# Fitting a nanobody to an arginine-rich site on a DUF2344 protein

A surface rich in arginine poses an awkward chemical problem. Its long, charged side chains are mobile and well solvated, so a partner must repay the cost of ordering them and displacing their water. Here such a surface, built from loops, strands and helices, belongs to a DUF2344 domain-containing protein from unclassified Planctomycetaceae. The binder is a 125-residue nanobody. All structures and outcomes below are computed predictions, untested by experiment.

Target sequence: MNPRPDQHCRIRIRFAKNESLRFLGHRDLIRSMERIFRRAGLKLVMSEGFHPRPRMRFSEPLSFGQVGLNEVMDLVVIAIDDPAQLKERLNQKSLCGLEFKHIEILKDGDEKLKARSFCYEVVIPSDLRDRVAVKIDRFLAEKNYFVERARREQTIDIRPLVLNLRLEGCQLQMQLQATQDAGVRPKDILELLDLSIESRRGSVLTRTAVQL

Starting nanobody: EVQLVESGGGLVQPGGSLRLSCAASGFTIDDSTMAWFRQAPGKEREGVSGILPGDGDTYYADSVKGRFTISSDNAKNTVYLQMNSLRPEDTAVYYCARDNQWWIDSLKESEFDYWGKGTLVTVSS

Backbone model:
């Protein structure tokens, strides 16, 4: 069904937040997005109430200092006729380090934005490669792996939540299941592999995918 | 990755006050929309109040306006609900909820993706 020019249209935007913006906080990213959308001529649907805001929905925010190569958000606009032209306009108005990669017009009844899993990668020093590979093999052979969440005085079995964990050369790759409650974090994986920020020599954790 | 832990519920006389707390982890609350919902026995869960901690904007259901105050302490990553002038009809399990949407104009249960386990508030006449 084609949206009418004067009706609400939900769009899903894929974007990358890279190098020069990895220290931009999520609130500042949202404000930058709003300014970019307005400069690109989008007619944003606003929330009702005393302090109207654009109706934007993001997947789980990136942690401070992380790179995201294929992040996702939903936006409600009044009308849009060509996603590819909109993408070009957005990139013309964007910031260094923020790239709009894909725009999809959502149909009535499409589910709201909810991530199923997150994919990450990080480069590790070559002198740690063999030890990390052994730790990965041992972890994957376990049926369970419990970690503590001190605030809740709770232990969580993260083993079934790790959908993929592998080392390709010196690139550590992980796919972690998204959960509605306490779940697995990239930090949990890095800790079980004994990969502190110092031992990684400051290599940057990159979220490569948000899978819906 | 996201966890919400409610506390502060209990038994209180009509006209009394309670302060609920929601400690959040796995995200920074000033990047999110935070809300309180409640569910009375035999009733559907309903929205009570919402806050955008990054901006301080707040929302209240008509039934609690003037009696309840939502607030946040962003340094402690915690949201509060100060409930004054409590009535028997305020008896419910109160839930903290989170979504990363950038607006509050309705408190619809379907718009929130993370929920605490709830804390019971009983107002006994």
């Amino acid at each position: 069904m084609n949206p009418r020019p004067d009706q609400h249209c939900r769009i899903r935007i894929r974007f990358a937040k890279n190098e020069s913006l990895r220290f931009l906080g999520h609130r500042d990213l949202i404000r930058s997005m709003e300014r970019i959308f307005r400069r690109a001529g989008l007619k944003l649907v606003m929330s009702e109430g005393f302090h109207p805001r654009p109706r934007m929905r993001f997947s789980e925010p990136l942690s401070f200092g992380q790179v995201g190569l294929n992040e996702v958000m939903d936006l409600v606009v009044i009308a849009i006729d060509d996603p590819a032209q909109l993408k070009e306009r957005l990139n013309q108005k964007s910031l260094c380090g923020l790239e709009f990669k894909h725009i999809e017009i959502l149909k009535d009844g499409d589910e709201k934005l909810k991530a199923r899993s997150f994919c990450y990668e990080v480069v590790i020093p070559s002198d740690l490669r063999d030890r990390v590979a052994v730790k990965i093999d041992r972890f994957l052979a376990e049926k369970n792996y419990f970690v503590e969440r001190a605030r809740r005085e709770q232990t969580i079995d993260i083993r079934p939540l790790v959908l993929n964990l592998r080392l390709e050369g010196c690139q550590l790759q992980m796919q972690l299941q998204a959960t509605q409650d306490a779940g697995v974090r990239p930090k949990d994986i890095l800790e079980l592999l004994d990969l502190s920020i110092e031992s990684r020599r400051g290599s940057v954790l990159t979220r490569t995918a948000v899978q819906l | 990755e996201v966890q919400l832990v409610e506390s502060g519920g209990g038994l209180v006389q009509p006209g009394g006050s309670l302060r609920l707390s929601c400690a959040a982890s796995g995200f920074t609350i000033d990047d999110s929309t935070m809300a309180w919902f409640r569910q009375a026995p035999g009733k559907e869960r309903e929205g009570v109040s919402g806050i955008l901690p990054g901006d301080g904007d707040t929302y209240y259901a008509d039934s609690v306006k003037g009696r309840f105050t939502i607030s946040s302490d962003n340094a402690k990553n915690t949201v509060y609900l100060q409930m004054n002038s409590l009535r028997p009809e305020d008896t419910a399990v109160y839930y903290c909820a989170r979504d990363n949407q950038w607006w509050i104009d309705s408190l619809k249960e379907s718009e929130f993706d993370y929920w605490g386990k709830g804390t019971l508030v009983t107002v006994s006449s």

Numbering runs sequentially along each chain and follows no antibody scheme. Every swap is in the binder, and each variant is compared with the working design, the best found up to that point.

## The edges of the CDR loops

When D31N+G54K+R98G is introduced into the starting design, predicted binding declines, and the variant is dropped. Originally, binder Asp31 in CDR1 rests against target His26, the backbone of Gly54 in CDR2 hydrogen-bonds to target Arg27, and Arg98 in CDR3 pairs with target Glu60. The variant has no reliable pose. Losing an ion pair and bringing lysine near an arginine are both plausible costs.

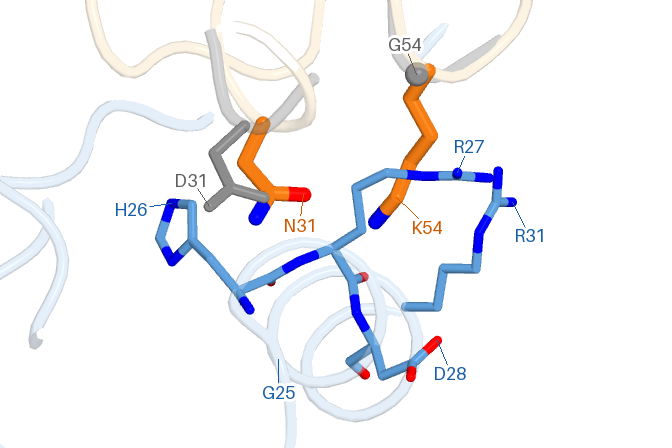
D31N and G54K overlaid on the earlier pose near target His26, Arg27 and Arg31, with old side chains gray, new ones orange and target residues blue. Throughout, dashed lines are the polar contacts of just the one model drawn; the text follows the consensus of the predictions, so the two can differ.

## CDR3 along the target's Met56–Phe58 strand

Set against the working design, W102N+W103Y is superior in predicted binding and is carried forward. Binder Trp102 lies against target Arg27, Ile30 and Met56. Asn102 gives up Arg27, keeps the other contacts and the backbone pairing with Met56, and adds side-chain hydrogen bonds to the backbone of target Pro54 and Met56. Tyr103 takes over tryptophan's contacts with target Ser47 and Arg55. A small amide may suit this exposed backbone, although the swaps share the credit.

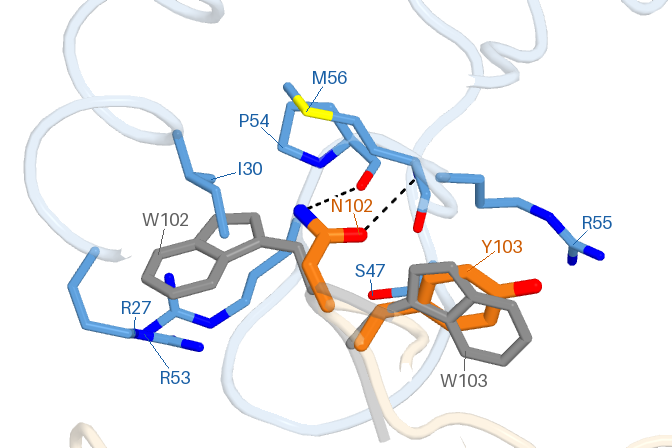
W102N and W103Y near target Ile30, Ser47, Pro54, Arg55 and Met56.

Against the target, Y103M+D105H is predicted to perform far worse than the working design and is discarded. Binder Tyr103 and Asp105 both engage target Ser47 and Arg55, the aspartate forming a salt bridge to the arginine. The variant cannot be placed with confidence. Removing both a flat ring and a negative charge probably leaves Arg55 poorly matched.

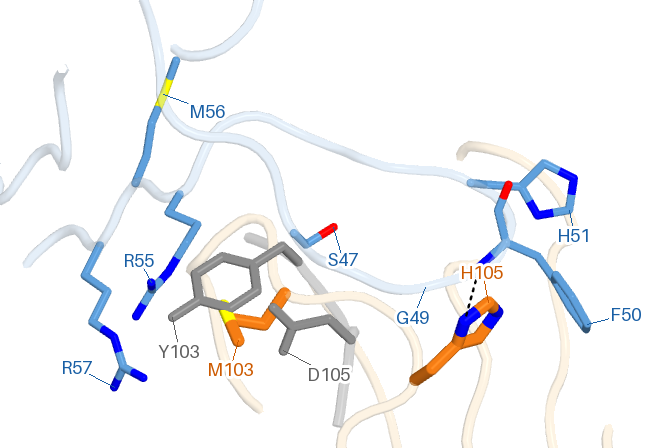
Y103M and D105H near target Ser47, His51 and Arg55.

D99T+D113S is affinity-neutral in the model, so the working design stands. Binder Asp99 forms salt bridges with target Arg57 and Lys112, whereas Thr99 has no lasting contact. Position 113 only grazes the target with either side chain. Meanwhile, binder Glu111 pairs with Lys112 and Ser110 hydrogen-bonds to it. The charge at 99 seems dispensable, perhaps because other polar groups lie nearby.

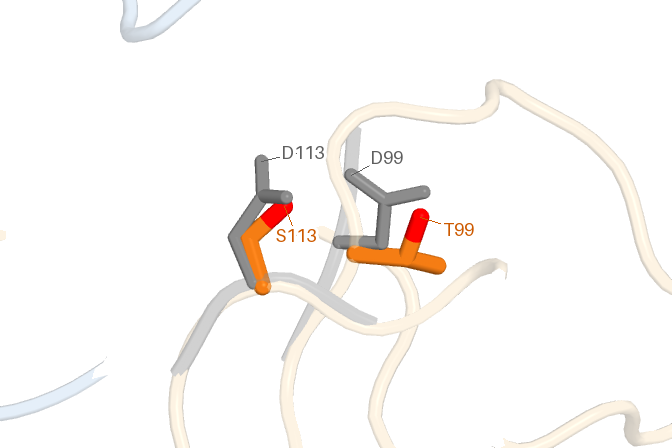
D99T and D113S, with the old binder overlaid on the new pose and no target residue close enough to draw.

Per the model, D99G+N100L enhances recognition of the target, and it becomes the working design. Gly99 surrenders the aspartate's salt bridges. Binder Asn100, by now only skimming target Phe58 and Glu60, gives way to a leucine that pairs backbone to backbone with Phe58 and nestles against Phe58, Ser59 and Pro61. Nonpolar cover may shelter that pairing from water, while glycine may let the loop settle.

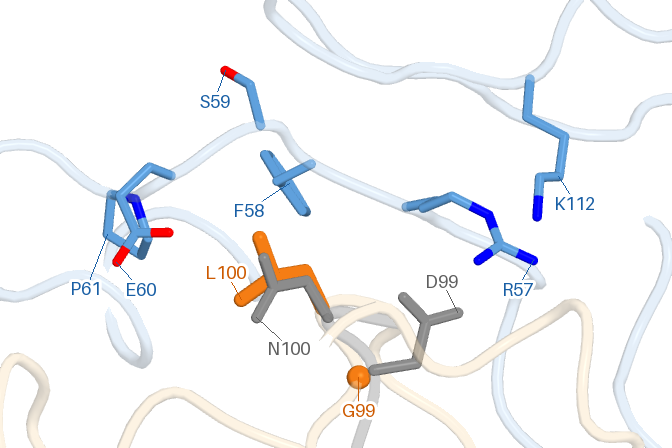
D99G and N100L near target Arg57, Phe58, Ser59, Pro61 and Lys112.

With Q101A+Y114I in the working design, predicted binding declines, and neither swap is kept. Binder position 101 makes little contact as glutamine or alanine. Tyr114, however, lies against target Thr179 and Gln180 and hydrogen-bonds to the Thr179 backbone, whereas Ile114 merely brushes Gln180. The lost ring and hydroxyl are the likelier cause, though polar contacts elsewhere also shift.

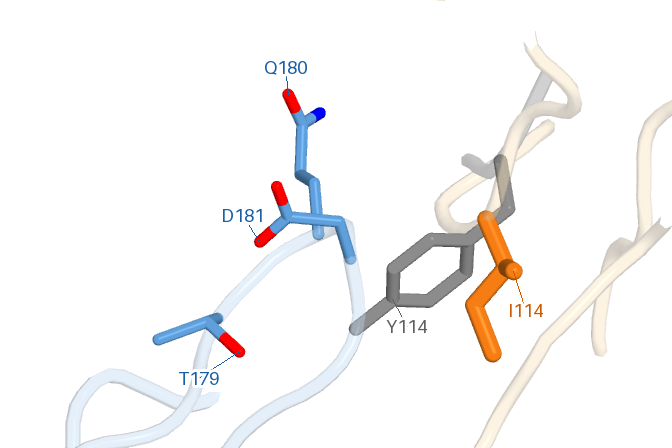
Y114I near target Thr179, Gln180 and Asp181.

Compared with the working design, L100H+Y103W is far inferior in predicted binding and is set aside. Binder His100 still covers target Phe58 through Pro61 but loses the backbone pairing. Trp103 spreads onto target Met56 and Arg57 while forfeiting the hydrogen bond that Tyr103 now makes to Arg55. Binder Asp57 also loses its salt bridge to target Arg53. Broader contact apparently fails to replace well-aligned polar bonds.

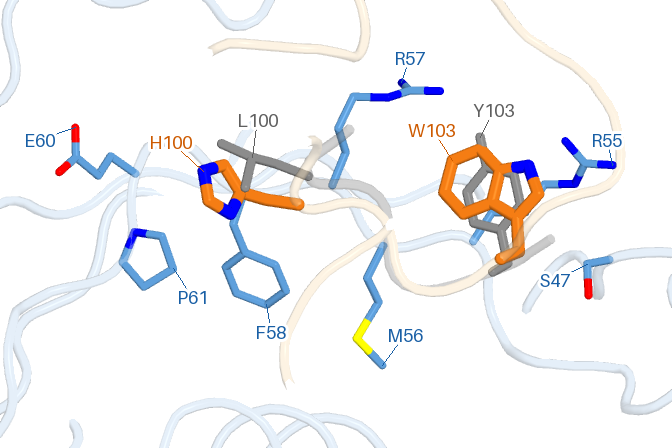
L100H and Y103W near target Ser47, Arg55, Phe58 and Pro61.

D57S+L100N+Y103W is predicted to perform far worse than the working design and goes no further. In CDR2, Ser57 replaces aspartate's salt bridge to target Arg53 with a hydrogen bond and lets go of target His51. Binder Asn100 keeps the backbone pairing with target Phe58 but lacks leucine's contacts with Ser59 and Pro61. Trp103 again misses the hydrogen bond to target Arg55. Any of these losses could contribute.

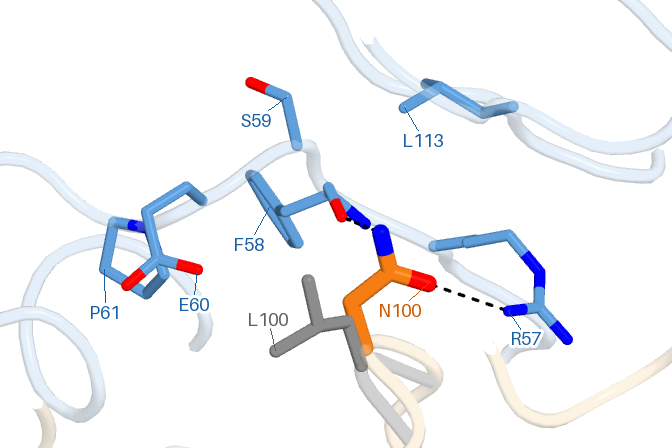
L100N near target Phe58, Ser59 and Pro61.

In the modelled complex, N102E+Y114E reduces affinity, so it is not retained. Binder Glu102 keeps the backbone pairing with target Met56 and reaches His26 and Phe58, but neighboring Leu100 loses its side-chain contact with Phe58. Glu114 gives up tyrosine's hold on target Thr179 and brings a negative charge close to target Asp181. Even a largely basic site can repel an acid locally.

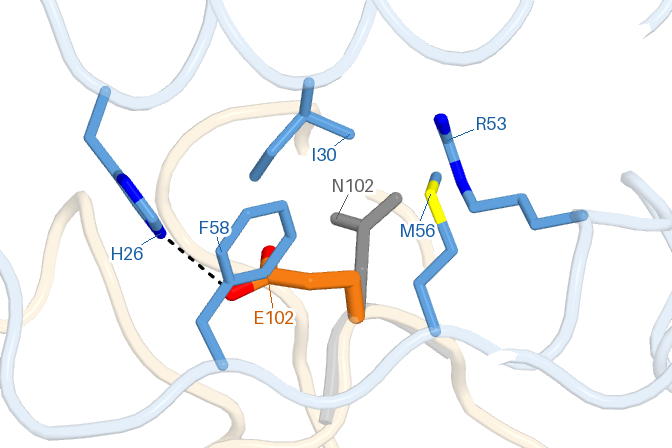
N102E near target His26, Ile30, Met56 and Phe58.

## CDR2, CDR3 and the loop around target Arg53

The model indicates that F27I+D55E+L100V impairs recognition, leaving the working design in place. Binder position 27, in CDR1, scarcely meets the target either way. In CDR2, Glu55 preserves aspartate's salt bridge to target Arg53 and adds one to Arg31. Val100 loses leucine's backbone pairing and close fit at target Phe58. Valine is shorter and branches next to the backbone, which suggests that shape matters here as well as hydrophobicity.

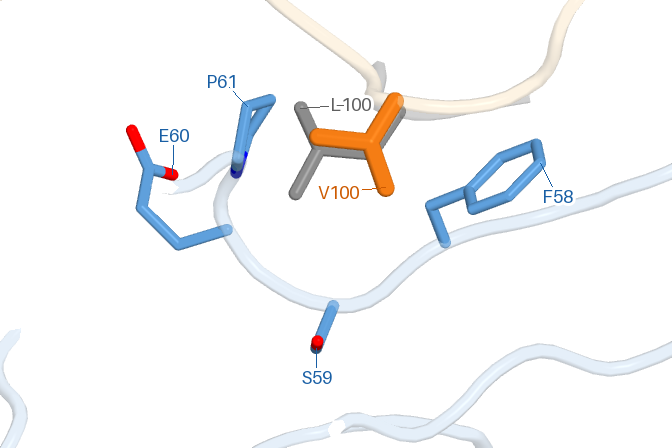
L100V near target Phe58, Ser59, Glu60 and Pro61.

When D57S+Y103W is introduced, predicted binding declines, and the variant is dropped. As before, binder Ser57 releases target His51 and only hydrogen-bonds to Arg53, while Trp103 gains target Met56 but loses the hydrogen bond to Arg55. The same pair fares much worse when accompanied by L100N. That comparison isolates position 100 and favors leucine over asparagine, at least in this background.

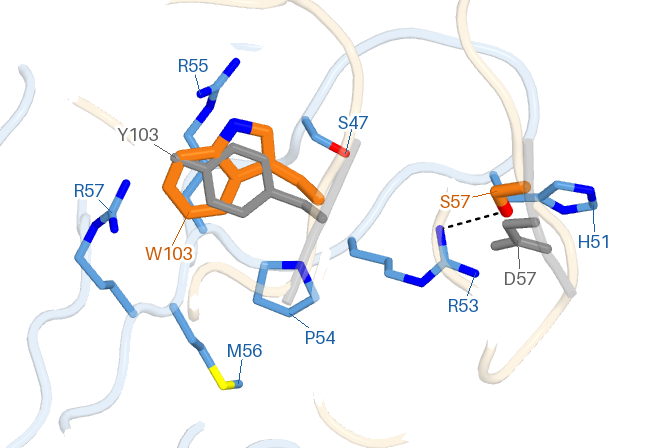
D57S and Y103W near target Ser47, His51, Arg53, Arg55 and Met56.

Set against the working design, D57W+Y103T is far inferior in computed binding and is discarded. Binder Trp57 touches target His51 but makes neither the hydrogen bond to it nor the salt bridge to Arg53. Thr103 contacts target Ser47 and Arg53, abandoning Arg55. Binder Leu52 and Asp55 also stop resting against Arg53, so the grip on this loop seems to loosen broadly.

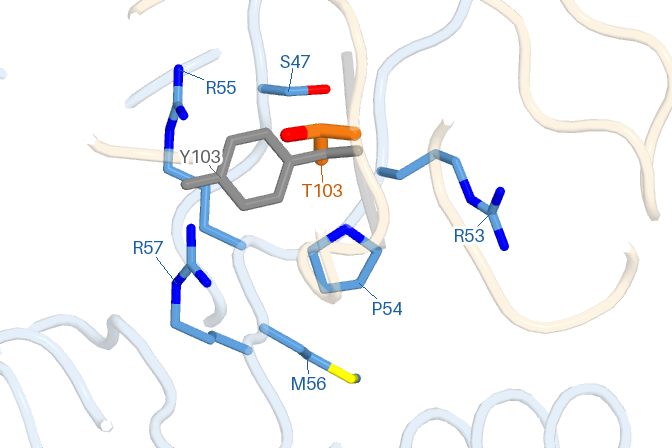
Y103T near target Ser47, Arg53 and Arg55.

D57G+Q101R is expected to perform worse than the working design and is not adopted. Binder Gly57 loses the aspartate's bonds to target His51 and Arg53. Arg101 makes closer contact with target Arg57 than glutamine does, but sets like charges together. Every variant lacking binder Asp57 has fallen behind, which hints at its value, although none changes it alone.

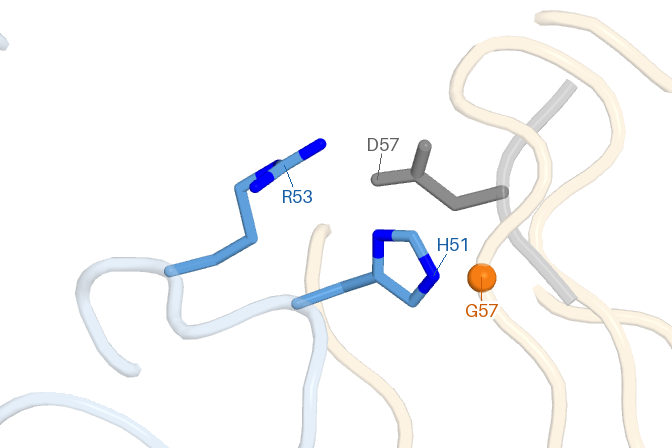
D57G near target His51 and Arg53.

## The later part of CDR3 and its neighbors

D105F+S110T+Y114Q is a strongly affinity-reducing change in the model, and the working design stays. Beforehand, binder Asp105 pairs with target Arg55 and hydrogen-bonds to the Glu48 backbone, Ser110 bonds through its backbone to target Lys112, and Tyr114 holds target Thr179 and Gln180. No dependable pose emerges afterward. Phenylalanine cannot supply the aspartate's polar bonds, which may explain part of the loss.

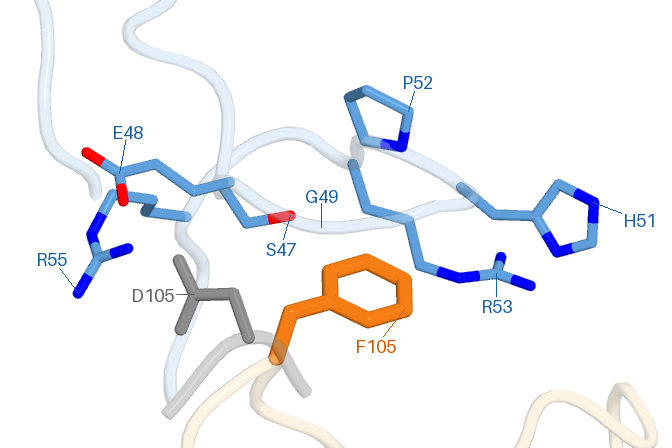
D105F overlaid on the earlier pose near target Ser47, Glu48 and Arg55.

According to the model, L100N+N102Y+S110G impairs recognition, and it is set aside. Binder Asn100 adds hydrogen bonds to target Arg57 and Phe58 but again leaves Ser59 and Pro61. Tyr102 retains the backbone pairing with target Met56, while its ring lies against Arg27 and Ile30 and no longer against Met56. Gly110 preserves the backbone bond to target Lys112. The changes at 100 and 102 therefore look more suspect.

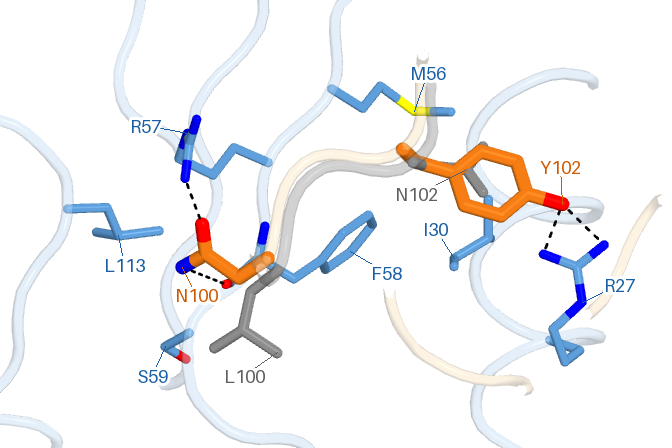
L100N and N102Y near target Arg27, Ile30, Met56, Phe58 and Ser59.

Introducing L52E+Q101N+E111D improves predicted binding, and the variant becomes the working design. In CDR2, Glu52 keeps leucine's contact with target Arg53 and adds a salt bridge, while binder Asp55 relinquishes its own. Asn101 hydrogen-bonds to target Arg57, which glutamine hardly reaches. Asp111 withdraws from Arg57, where glutamate was engaged, and binder Asp30 gains a salt bridge to target Arg27. The arginines may simply have better-placed partners, but no single swap can claim the gain.

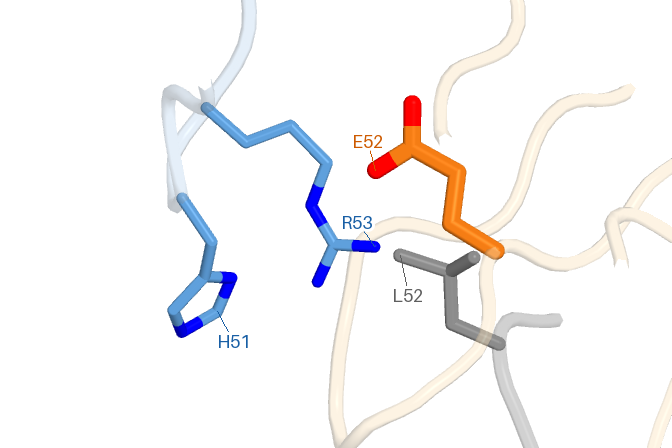
L52E near target His51 and Arg53.

Against this working design, D113S+Y114D is far inferior in predicted binding and is dropped. Binder Asp113 now forms salt bridges with target Arg57 and Lys112, while Tyr114 hydrogen-bonds to target Glu60 and leans on Gln180. The variant's pose is unresolved. Serine removes the charge, and Asp114 could be repelled by target Glu60 or Asp181. D113S appeared earlier in a neutral variant, but the aspartate was then scarcely engaged, so that tolerance need not carry over.

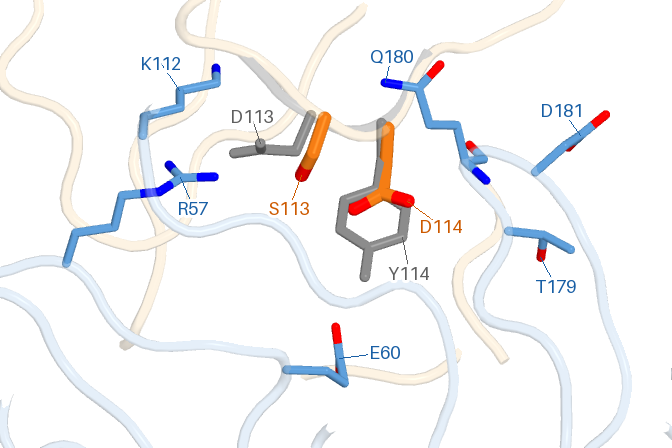
D113S and Y114D overlaid on the earlier pose near target Arg57, Glu60, Lys112, Gln180 and Asp181.

## The assembled interface

The best design overall carries L52E+D99G+N100L+Q101N+W102N+W103Y+E111D. Its predicted binding is far better than that of the starting nanobody, and its interface is modelled with confidence.

Final nanobody: EVQLVESGGGLVQPGGSLRLSCAASGFTIDDSTMAWFRQAPGKEREGVSGIEPGDGDTYYADSVKGRFTISSDNAKNTVYLQMNSLRPEDTAVYYCARGLNNYIDSLKESDFDYWGKGTLVTVSS

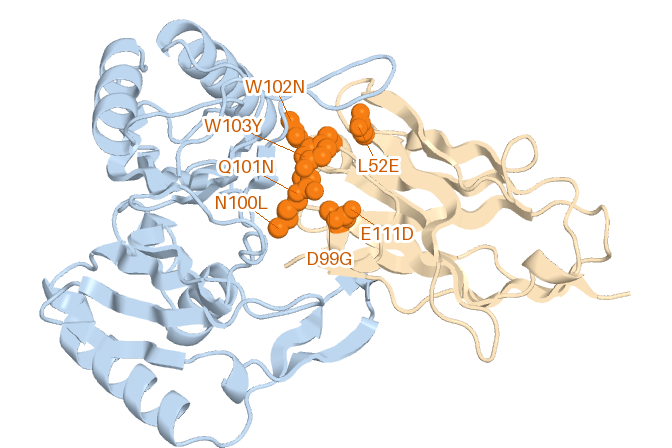
The whole final complex, with the target pale blue, the binder pale orange and side chains that differ from the start as orange spheres.

## What this target wants

The predictions favor a CDR3 that pairs its backbone with target Met56 and Phe58. Leucine is preferred at binder position 100, following glycine at 99. Small amides suit 101 and 102, where they bond to target Arg57 and the Pro54–Met56 backbone, and tyrosine suits 103, against target Ser47 and Arg55.

Around this core, the predictions favor acids with definite partners: binder Glu52 for target Arg53, Asp57 for the Phe50–His51 loop segment, Asp105 for Arg55, and Asp113 for Arg57 and Lys112. Binder Arg98 and Tyr114 meet the acidic Glu60 of the target, with the tyrosine ring also covering Gln180.

The changes to avoid are polar or shorter side chains at binder position 100, large rings at 102, replacement of Tyr103 or Tyr114, and loss of the engaged aspartates. An acid at 114 looks especially ill suited to its acidic neighbors. Because the swaps come in groups, these predicted preferences are firmer for combinations than for individual residues.